Biochemist: The target is a YdhG-like domain-containing protein from Alphaproteobacteria: MADLPTETLAVVQELSALIRAAHPGLVEGIKWNAPSFALDGTDLVTLGLQRDGTARLVLHRGAKAKDNSDFRFDDPDGLADWPAPDRGVVVIKNSTEMAAKAEPLVAMVRRWVGA

The starting minibinder is: SYFEKYVSKLLAAIFKAKANKSVSKYEKEMKKDFDKALKHITSKKEKNLLRRILTRFEKLYKNKDPKLAKVIAKFLKKLKKHN

Computed backbone of the complex, before any changes:
Amino acid sequence: MADLPTETLAVVQELSALIRAAHPGLVEGIKWNAPSFALDGTDLVTLGLQRDGTARLVLHRGAKAKDNSDFRFDDPDGLADWPAPDRGVVVIKNSTEMAAKAEPLVAMVRRWVGA
Amino acid sequence: SYFEKYVSKLLAAIFKAKANKSVSKYEKEMKKDFDKALKHITSKKEKNLLRRILTRFEKLYKNKDPKLAKVIAKFLKKLKKHN
């Protein structure tokens, strides 16, 4: 994190604050060498980088696989790519994109963490 | 909750000011959203969360966008007086 490009570091820090605003009970830690946010002991949101050094935000349900046959989560704004029904990946390319996506992203994270 | 709504709107306005490098253009919007978030605080836990968020952003921007950090500092002052 300390060696990130200045704009990417700012975006990651902005994402951390945004996630914290979504639910006051989230606890920030480091999992998988990245900031991870847990509720009641389960990691639900993890930050990281794309290969090109841009920020990514991962919605997930922890390390252990869960039965997701009935799991449904709406992404009406198309903010994330969904490799699984319970695993969504949001990429934030730069500060302009952060500003443009902030409001719906906060709403999405709130819904994800059970607000 | 309306508190969470206006915190989200405040964050969006802060990010717009930072991305456009124009604090003056967005200061009225930021103040409106902050005042509405403040109005809808219903617990000490919410007050403390807003204080922690704003403290993080003041620190983040202190050297890179001091005008934005100064606006956030004004919000922190107003929040401290809210009882």

Structural biologist: All the structures and binding outcomes here are computed predictions, not measurements.

Biochemist: The first step is K9E. The binder's K9 forms a salt bridge with target E103. What happens?

Structural biologist: The swap is expected to reduce affinity, and the binder has no reliable placement. Two negative charges probably repel where opposite ones attracted.

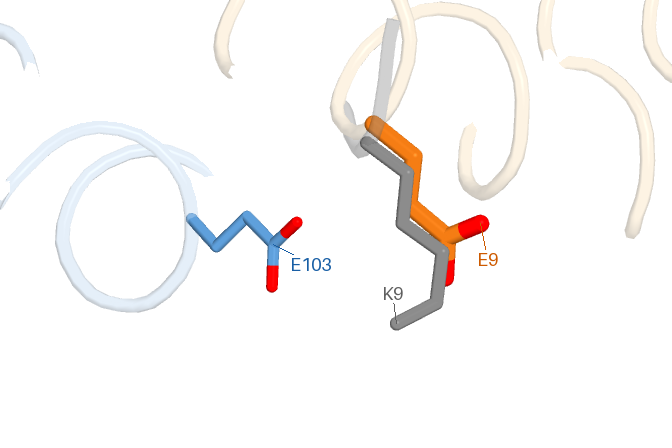
K9E beside target E103, with the old side chain gray, the new one orange and target residues blue. Throughout, dashed lines are the polar contacts of just the one model drawn; the text goes by what most predictions agree on, which may be fewer bonds.

Biochemist: And F15R, replacing a ring that rests against target E14, M98, A99 and A102?

Structural biologist: It is predicted to destabilize the complex greatly, leaving the pose uncertain. This largely nonpolar patch probably accommodates a charged guanidinium poorly.

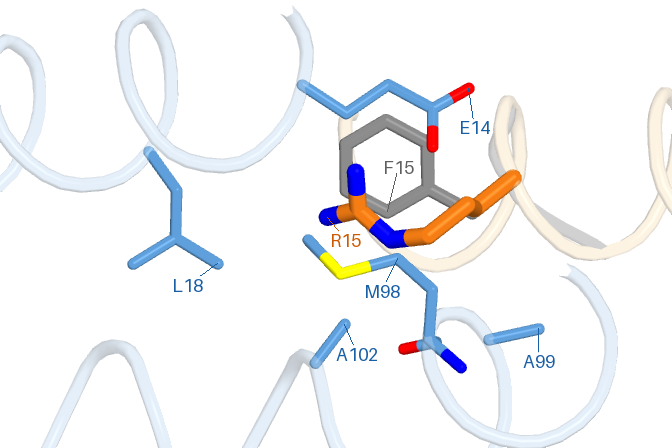
F15R overlaid on the earlier pose, with target E14, L18, M98, A99 and A102.

Biochemist: What about L49A? The binder's L49, in helix 3, has no persistent target contact.

Structural biologist: The variant is predicted to bind more weakly, with no dependable pose. The contacts don't explain why.

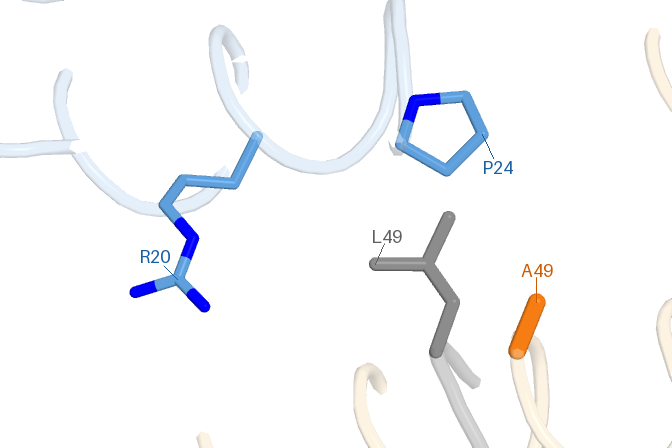
L49A near target R20 and P24.

Biochemist: Next come E4L and L49Q together. E4 pairs with target R110, while L49 has no regular partner.

Structural biologist: Together they are expected to enhance affinity, and this becomes the reference. L4 lies against target V106 and R110, while Q49 hydrogen-bonds to the backbone of target A21 and touches P24. Elsewhere, binder A12 meets target E103, and binder R56 trades packing on target R20 for a salt bridge to E28. Either swap could be responsible.

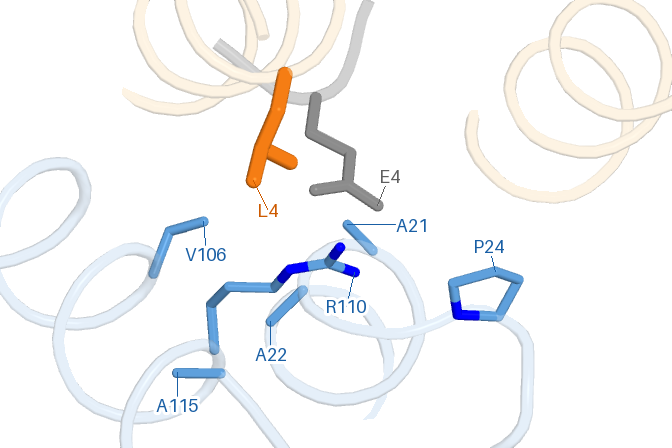
E4L with target A21, P24, V106 and R110.

Biochemist: Then Q49I, at the residue contacting target A21 and P24?

Structural biologist: That is predicted to be strongly deleterious, and no clear pose emerges. Like leucine and alanine, isoleucine lacks a side-chain hydrogen-bond donor, so glutamine's bond to the target backbone probably matters.

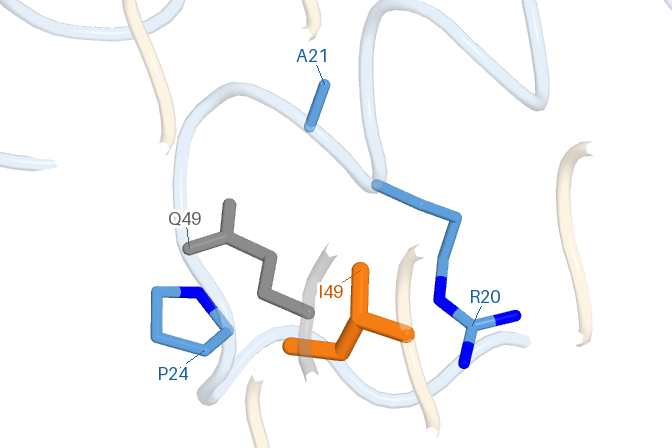
Q49I with target R20, A21 and P24.

Biochemist: How does L4Q fare, given that L4 sits against target V106 and R110?

Structural biologist: It is expected to reduce affinity sharply. Q4 touches and hydrogen-bonds to R110 but leaves V106, and binder Q49 loses target P24. Since glutamate also engaged R110 alone, nonpolar contact with V106 seems the more valuable interaction.

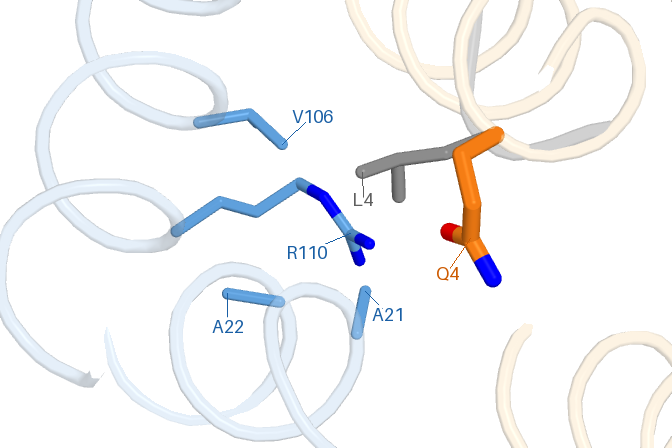
L4Q with target A21, A22, V106 and R110.

Biochemist: Now L11M with L60F. The binder's L11 touches target L18, and its L60 touches target Q13.

Structural biologist: The pair is predicted to bind far more weakly, without a trustworthy pose. A flexible methionine or a bulky ring might upset the fit, but their effects can't be separated.

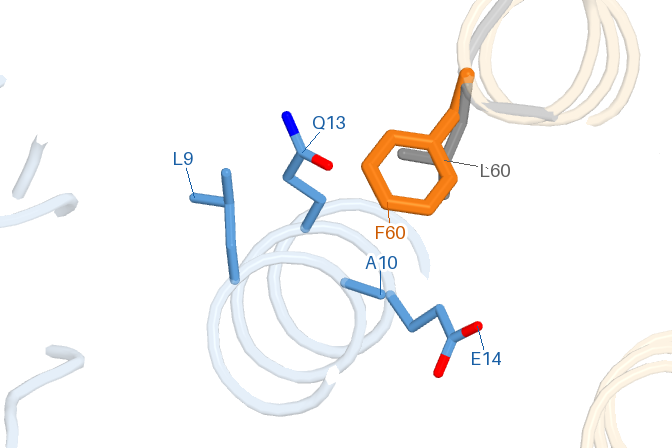
L60F overlaid on the earlier pose, with target L9, A10, Q13 and E14.

Biochemist: What does F15L do where the ring meets target E14, M98, A99 and A102?

Structural biologist: It is predicted to stabilize the complex and becomes the reference. L15 keeps E14, M98 and A99 and exchanges A102 for L18, while binder L60 gains target E14. Unlike arginine, leucine keeps the site nonpolar, and it may nestle between the target helices better than a ring.

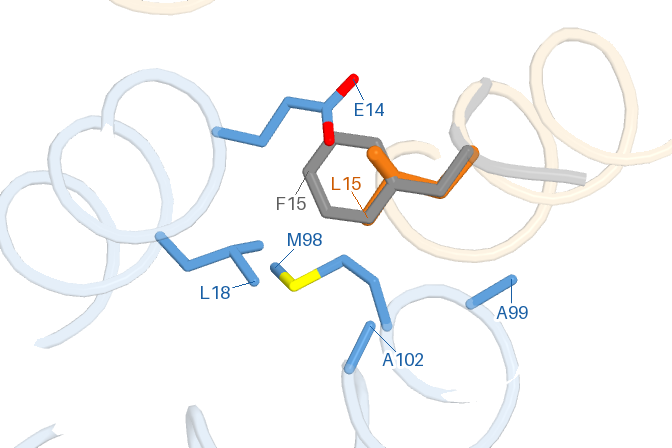
F15L among target E14, L18, M98, A99 and A102.

Biochemist: And L11V, at the leucine touching target L18?

Structural biologist: A large drop in affinity is expected. V11 only grazes target A21, binder L15 loses target L18, and binder L60 loses target E14. Valine is probably too short to reach L18, loosening the neighboring contacts too.

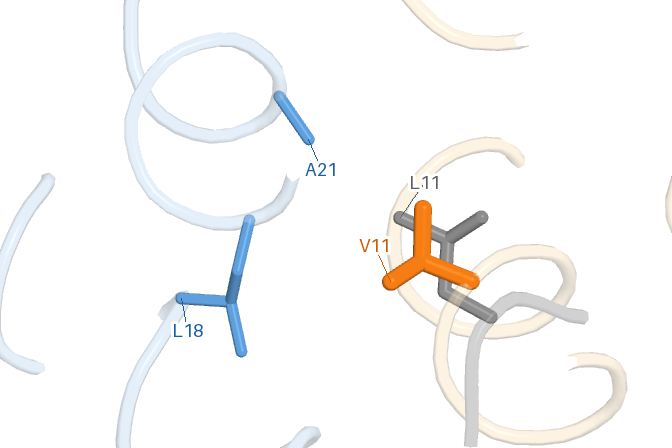
L11V with target L18 and A21.

Biochemist: The binder's K16 just brushes target A99. What comes of K16M?

Structural biologist: It is predicted to be highly deleterious, with the binder's position unresolved. So light a contact doesn't account for that.

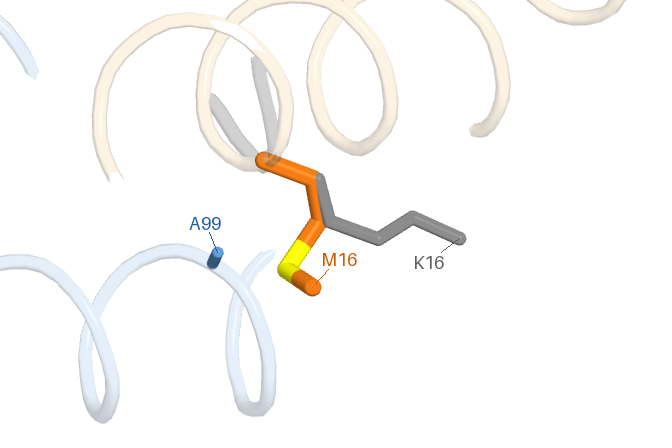
K16M overlaid on the earlier pose, beside target A99.

Biochemist: What about F57I? F57 lies over target E14 and A17.

Structural biologist: This is predicted to destabilize the complex severely, and no convincing pose remains. A flat ring may cover this stretch of helix in a way that branched isoleucine cannot.

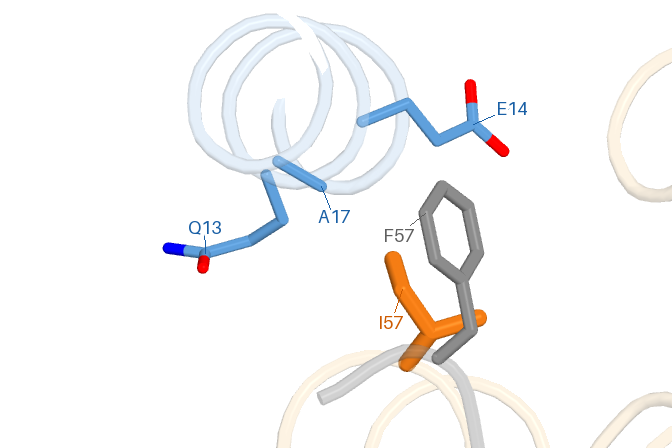
F57I with target Q13, E14 and A17.

Biochemist: Then R56I. R56 touches target A17, sits near the positive R20 and forms a salt bridge with E28.

Structural biologist: The variant is predicted to bind more tightly, making it the reference. I56 keeps the A17 contact. Relieving repulsion from R20, with a nonpolar group against the alanine, probably outweighs the lost salt bridge.

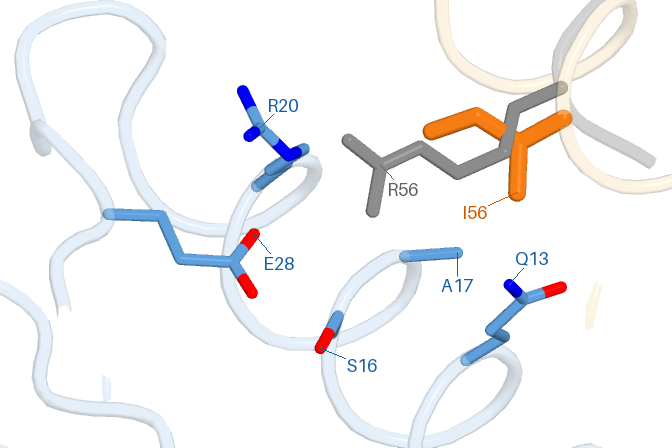
R56I with target A17, R20 and E28.

Biochemist: How about L11F plus L60I? L11 contacts target L18, and L60 now spans target A10, Q13 and E14.

Structural biologist: They are expected to reduce affinity. F11 touches target L18 and A21, and binder K18 gains target S95, but I60 holds only Q13 and E14. Losing A10 or crowding from the ring could contribute, though neither swap is isolated.

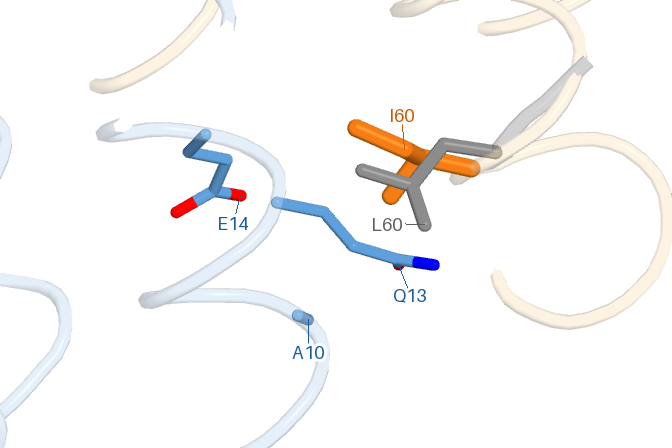
L60I with target A10, Q13 and E14.

Biochemist: And R52K, where the binder's arginine has no lasting target contact?

Structural biologist: It is predicted to be neutral, so the reference stays. Lysine finds no stable partner either, and retaining the charge presumably changes little.

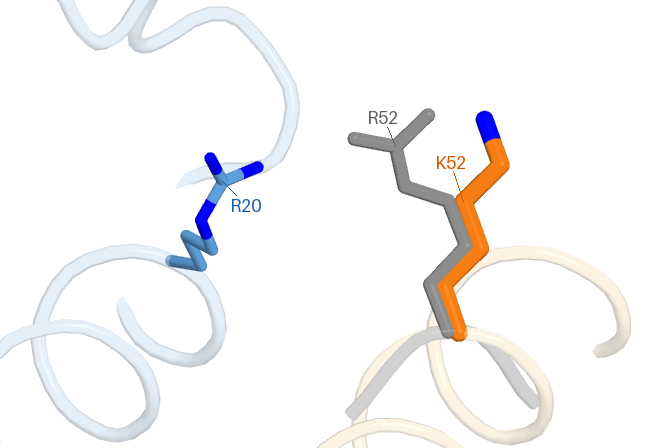
R52K near target R20.

Biochemist: Next, A12I with K18H. The binder's A12 touches target E103, and its K18 forms a salt bridge with target E14.

Structural biologist: Much weaker binding is predicted. I12 touches target A102 and E103, while H18 loses the bridge and merely skims target S95. Binder L4 moves from target V106 and R110 to A21 and P24, and binder S8 leaves target E103 to hydrogen-bond with R110. Added bulk or lost charge may shift helix 1.

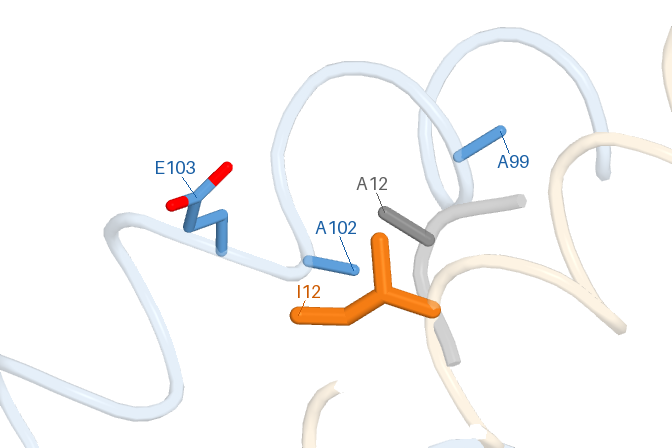
A12I with target A99, A102 and E103.

Biochemist: What of I53F with Y61M? I53 rests on target R20 and A21, and Y61 hydrogen-bonds to target E14.

Structural biologist: The combination is predicted to be very deleterious and yields no reliable pose. The ring may crowd the target helix, and methionine lacks tyrosine's hydroxyl, but either could be the cause.

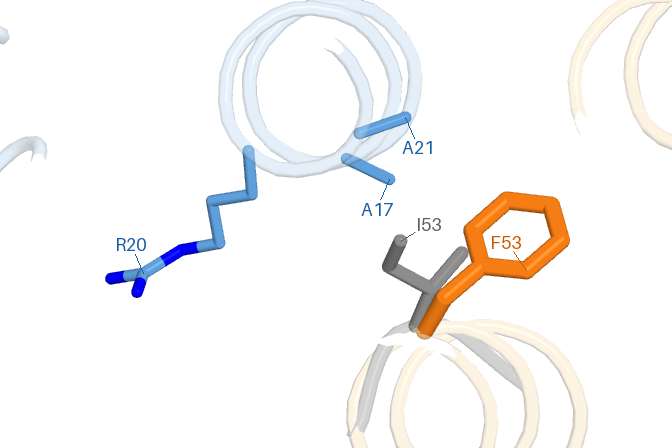
I53F overlaid on the earlier pose, with target A17, R20 and A21.

Biochemist: Which design is best overall?

Structural biologist: The one carrying E4L, F15L, L49Q and R56I. It has a confidently modelled interface and is predicted to bind far more tightly than the start: SYFLKYVSKLLAAILKAKANKSVSKYEKEMKKDFDKALKHITSKKEKNQLRRILTIFEKLYKNKDPKLAKVIAKFLKKLKKHN

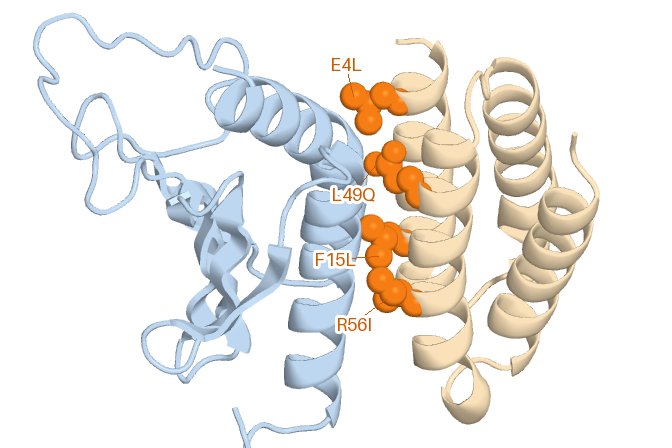
The final complex, with the target pale blue, the binder pale orange and side chains that differ from the start as orange spheres.

Biochemist: So what does this target want from a binder?

Structural biologist: On binder helix 1, the predictions favor leucines: L4 against target V106 and R110, L11 against target L18, and L15 among target E14, L18, M98 and A99. They also favor a positive K9 opposite target E103 and, for unclear reasons, K16.

On helix 3, they favor a hydrogen-bonding Q49 at the backbone of target R20 and A21, a nonpolar I56 on target A17, and an aromatic F57 over target E14 and A17. Binder A12, K18, I53, L60 and Y61 seem worth keeping, although they were only changed in pairs.

At binder positions, the predictions argue against a polar residue at 4, negative charge at 9, shortening 11, arginine at 15 or 56, a nonpolar residue at 49 and losing the ring at 57.